User: The target is aminoglycoside N6'-acetyltransferase from Alcanivorax.

Target sequence: MTLVAESGSLGFAPLTEEDLPALHRWLAQPHVVQWWGPPRSLEETLRDYNPASRCAGGPAYFLIELDGQAMGFIQRYAPVEHHHEGWWQQIQDPGVRGVDVFLARPEWLGRGLGTRVLRSFSALLFRDPAVTAVIADPAPDNLCAVRCFIRAGFLGRRIVVTPDGPALLMELTRSNWGD

Starting minibinder: MNNRRGEKKTAEEIAEELKELIQGLSDDEEDIRIRELLLRVVRELFEIYELPGYEEIIARIRQ

Advisor: Every structure and binding outcome here is computed, not measured.

User: What does E44Q do to the binder?

Advisor: E44, in binder helix 2, only grazes target strand residues R158 and I159. The mutant comes out ahead in the prediction and becomes the reference. Q44 rests against I159 and hydrogen-bonds to its backbone, probably because an amide, unlike a carboxylate, can donate hydrogen bonds as well as accept them.

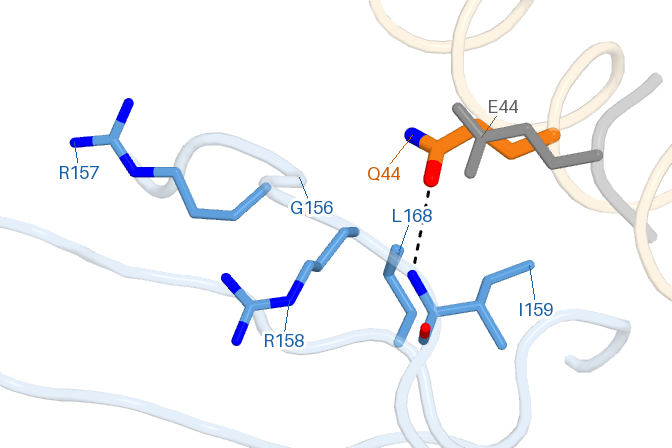
E44Q is shown with the old side chain gray, the new one orange, and target residues including R158 and I159 blue. In every panel, a dashed line is a polar contact in that particular model; the description keeps to bonds found in a majority of the models.

User: How about N3R?

Advisor: N3, in the binder's N-terminal loop, brushes target W35, W36 and D164. The mutation is predicted to be harmless, without earning a place in the reference. R3 meets target W36, forms a salt bridge with D137, and makes hydrogen bonds to D137 and D164. The cost of immobilizing a long side chain may offset these contacts.

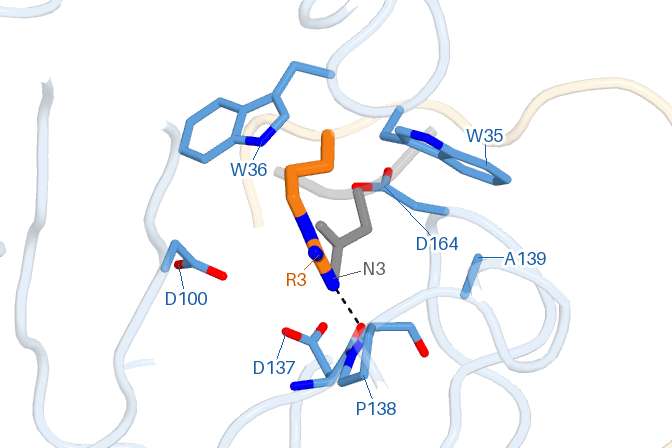
N3R appears beside target W36, D137 and D164.

User: And R4N/R5E?

Advisor: Both loop arginines lightly touch target W35, with R4 also near D164 and R5 near Q34. Predicted binding is about the same, so the reference stays. N4 lies against W35 with a hydrogen bond between their backbones, while E5 has no lasting partner. Neither positive charge seems essential.

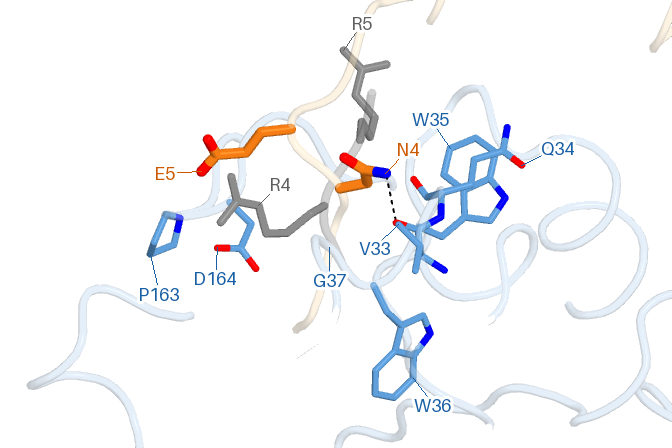
R4N/R5E is drawn with target Q34, W35 and D164.

User: What happens with N2Q?

Advisor: Binder loop residue N2 leans on target W36. This mutant performs on a par with the reference in silico and is not kept. Q2 leans on the same ring, so the extra methylene apparently adds little.

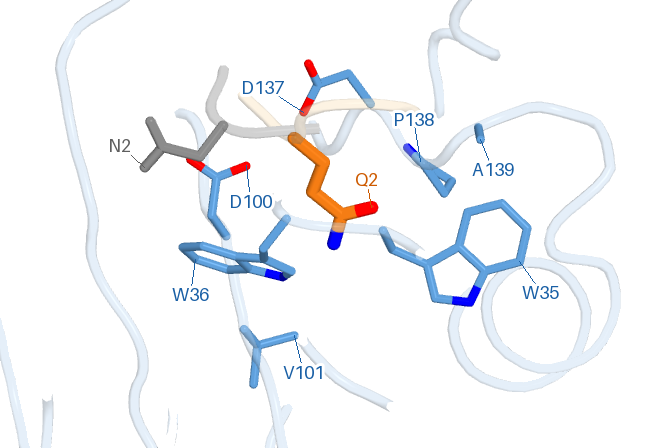
N2Q is shown near target W35, W36 and D137.

User: What about N2S/R4T?

Advisor: N2 has that contact with target W36, and R4 skims target W35 and D164. The prediction is essentially unchanged, and the reference stands. S2 makes only glancing contact with those residues, and T4 with W35 alone, suggesting that these loop side chains contribute little here.

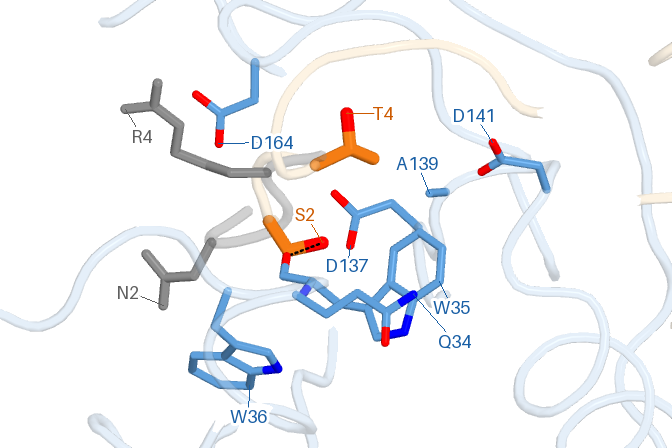
N2S/R4T appears with target W35, W36 and D164.

User: How does M1W/L21A fare?

Advisor: At the binder's tip, M1 nestles against target Y77, H82 and W87, its backbone hydrogen-bonded to D100 and D137. L21, in helix 1, contacts target L143, C144 and R147. The mutant is predicted to bind more tightly, and both mutations join the reference.

The pose shifts. W1 keeps the methionine's partners and adds target P59, while A21 retains L143, C144 and a backbone hydrogen bond to R147. Binder L18 and E20 now reach L143 and C144, respectively. An indole may suit the aromatic patch, and alanine may let helix 1 settle differently, but neither mutation can be credited alone.

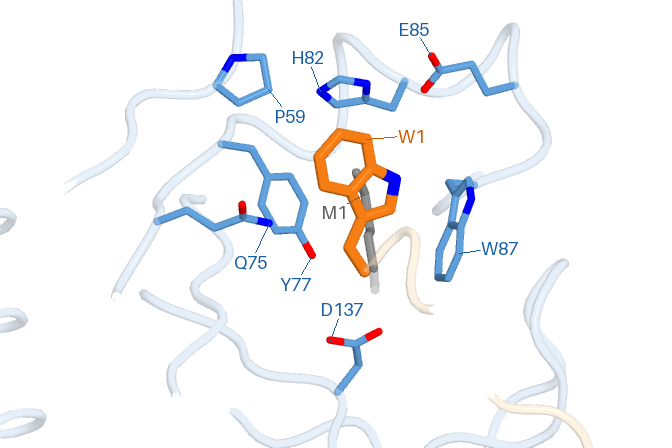
M1W is shown among target P59, Y77, H82 and W87.

User: What does E17D do?

Advisor: In this reference, E17 in binder helix 1 hydrogen-bonds to target Q34 and lies against W35. The mutation is predicted to diminish binding and is dropped. D17 loses both contacts and merely grazes target D141 and L143. Since the charge is the same, shorter reach is the likely cause.

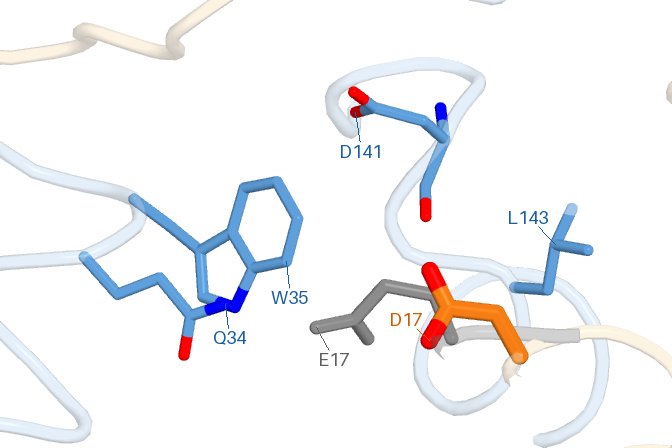
E17D is drawn with target Q34, W35, D141 and L143.

User: And L38F?

Advisor: L38, in binder helix 2, fits against the target helix at L143, V146 and R147. The mutant underperforms in silico, so leucine stays. F38 keeps L143 and V146 but loses R147, and binder E20 and A21 lose target C144. The bulky ring may disturb how both binder helices sit on this surface.

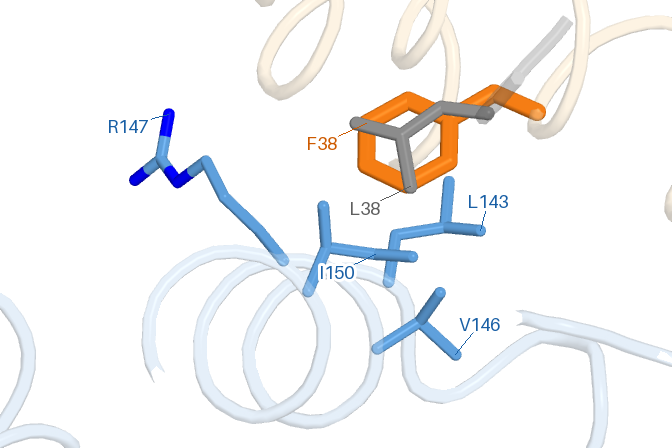
L38F appears beside target L143, V146, R147 and I150.

User: What about N2V/L38I?

Advisor: N2 now sits loosely by target R40, W87 and D164, while L38 contacts target L143, V146 and R147. This pair comes out behind in the prediction and is set aside. The binder shifts, V2 brushes target P166, and I38 retains only R147. Binder W1 leaves target P59, Y77 and H82 for P140, D141 and P166. Isoleucine's branching near the backbone may fit poorly, though valine could also be responsible.

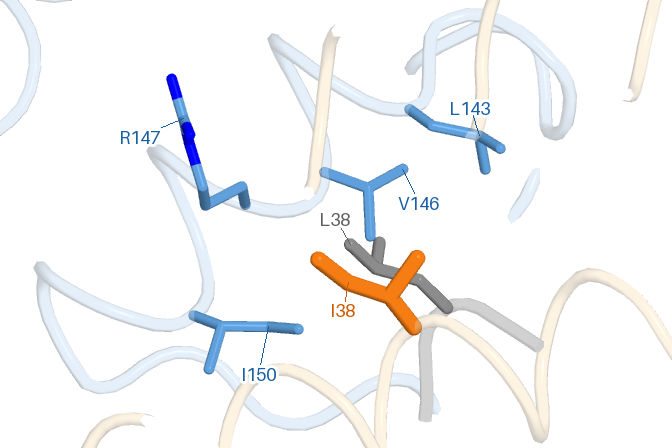
L38I is shown with target L143, V146, R147 and I150.

User: How does W1M/L38F compare?

Advisor: W1 lies against target P59, Y77, H82 and W87, and L38 against the target helix around V146. The mutant is predicted to bind more weakly, leaving the reference in place. M1 keeps the aromatic partners and adds a backbone hydrogen bond to target Q75, but loses P59. F38 retains the leucine's partners this time, yet binder E20 and A21 again lose target C144. Because L38F is unfavorable alone, this does not establish that methionine is inferior to tryptophan.

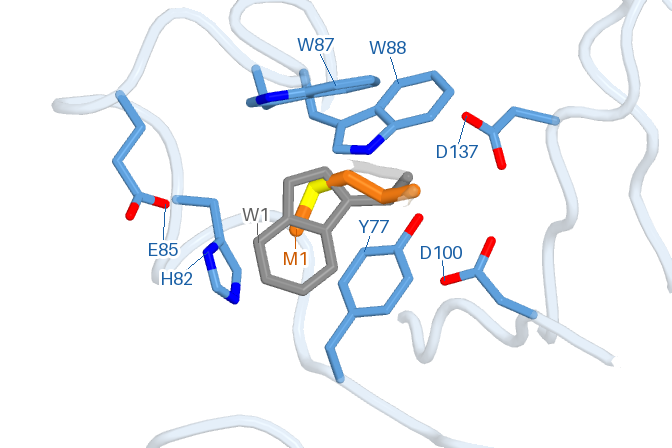
W1M is drawn among target Y77, H82, W87 and D100.

User: What happens with V41L?

Advisor: V41, in binder helix 2, touches target P140, L143 and L168. The mutation is predicted to boost binding greatly, making this the new reference. L41 keeps L168 and trades the others for target I159, while binder I14 gains target P140 and P166. Leucine probably reaches the hydrophobic strand surface more easily, and it generally favors a helix more than valine does.

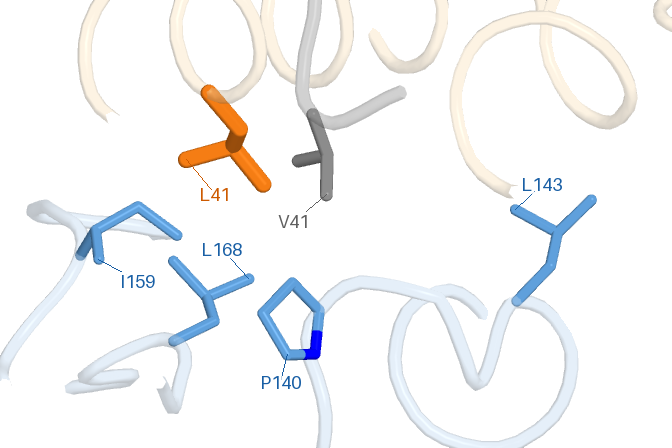
V41L appears with target P140, L143, I159 and L168.

User: And K9R?

Advisor: Binder loop residue K9 forms a salt bridge with target D141. The swap is neutral in the prediction and is not carried forward. R9 makes the same bridge, so either positive side chain seems to serve.

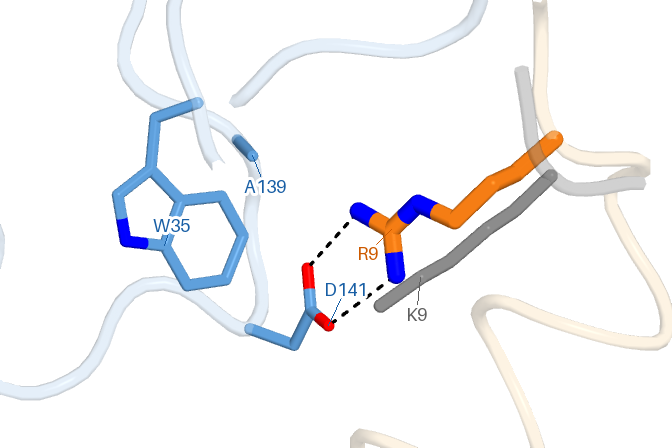
K9R is shown near target W35, A139 and D141.

User: What does N2Y/L25K do?

Advisor: Both are binder loop residues with faint contacts, N2 to target R40, W87 and D164, and L25 to target L143 and R147. The mutant falls far behind in the prediction and is discarded. In a shifted pose, Y2 finds no stable partner, K25 only skims R147, and binder W1 loses its backbone hydrogen bond to target D100. Tyrosine may be hard to accommodate, or lysine may be repelled by R147, but the contacts do not settle the cause.

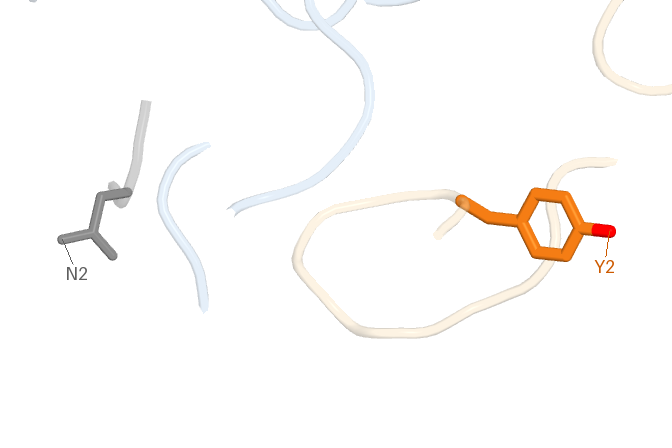
N2Y is shown with the old binder laid onto the new pose and no target residue close enough to draw.

User: How about N3T/L18F?

Advisor: Loop residue N3 now rests on target W36, and L18 in helix 1 on target D141. Together the mutations are predicted to be very harmful, and neither is kept. T3 retains W36 and forms a backbone hydrogen bond with target W35, while F18 moves to target L143. As the pose changes, binder W1 loses target Y77 and D137, and binder I14 loses target P140. The larger ring may displace helix 1, although its effect cannot be separated from threonine's.

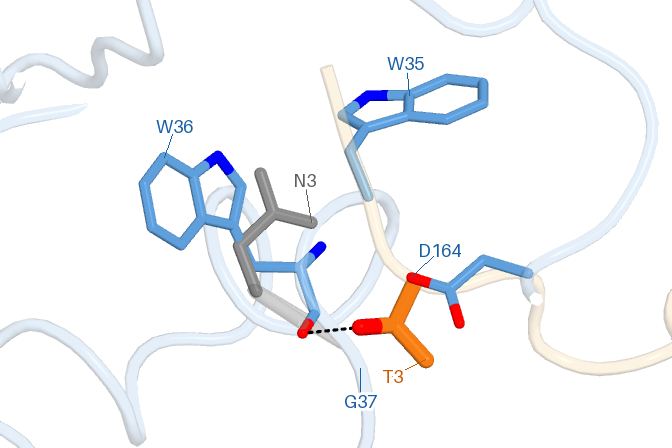
N3T is drawn with target W35, W36 and D164, with the old binder laid onto the new pose.

User: What about D31Y?

Advisor: D31, in binder helix 2, forms a salt bridge with target R147. The mutant underperforms the reference in silico, so aspartate stays. Y31 hardly reaches R147, and neighboring binder E30 loses its own bridge to that arginine. Removing a negative charge beside this basic patch is the likely problem.

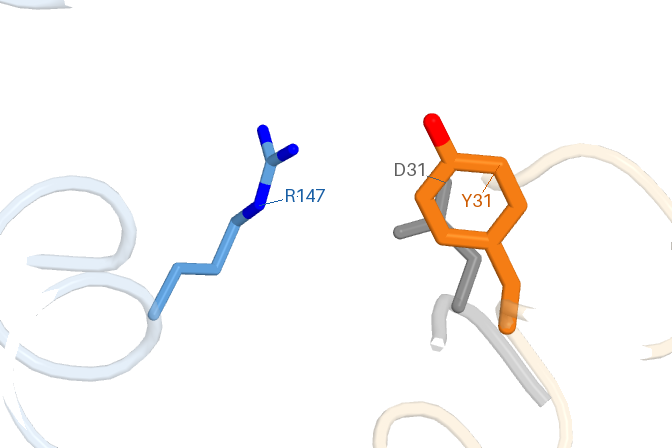
D31Y appears beside target R147.

User: Which design ranks highest overall?

Advisor: The M1W/L21A/V41L/E44Q mutant, which has a confidently modelled interface and is predicted to bind far more tightly than the starting design.

Its sequence: WNNRRGEKKTAEEIAEELKEAIQGLSDDEEDIRIRELLLRLVRQLFEIYELPGYEEIIARIRQ

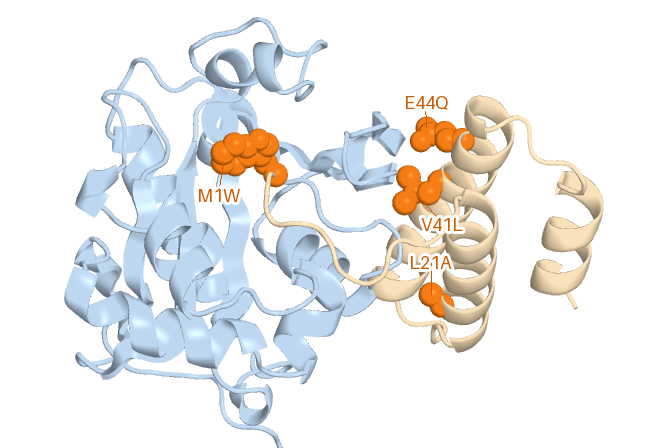
The whole final complex shows the target in pale blue, the binder in pale orange, and the M1W/L21A/V41L/E44Q side chains as orange spheres.

User: So what does this target want from a binder?

Advisor: The predictions favor a helix 2 that lies along the target's strands, with leucine at binder position 41 against target I159 and L168, and glutamine at 44 hydrogen-bonding to the I159 backbone. Each is supported by a single mutation. Binder L45, I48 and Y49 extend the hydrophobic surface over target I159, V161 and P166, while binder R40 bonds to the backbone of target G156 and R157.

They also favor complementary charges: acidic binder residues 30 and 31 facing the target's R147 and R151 patch, and lysine or arginine at 9 facing target D141. At the tip, a large hydrophobic residue 1 sits among target Y77, H82 and W87, with tryptophan favored in combination with alanine at 21. Glutamate is preferred to aspartate at binder position 17.

Binder positions 2 to 5 tolerate several substitutions without predicted gain. The changes to avoid are phenylalanine at 38, tyrosine at 31, and the pairs N2V/L38I, N2Y/L25K and N3T/L18F, each of which shifts the modelled pose and costs binder W1 some of its original contacts.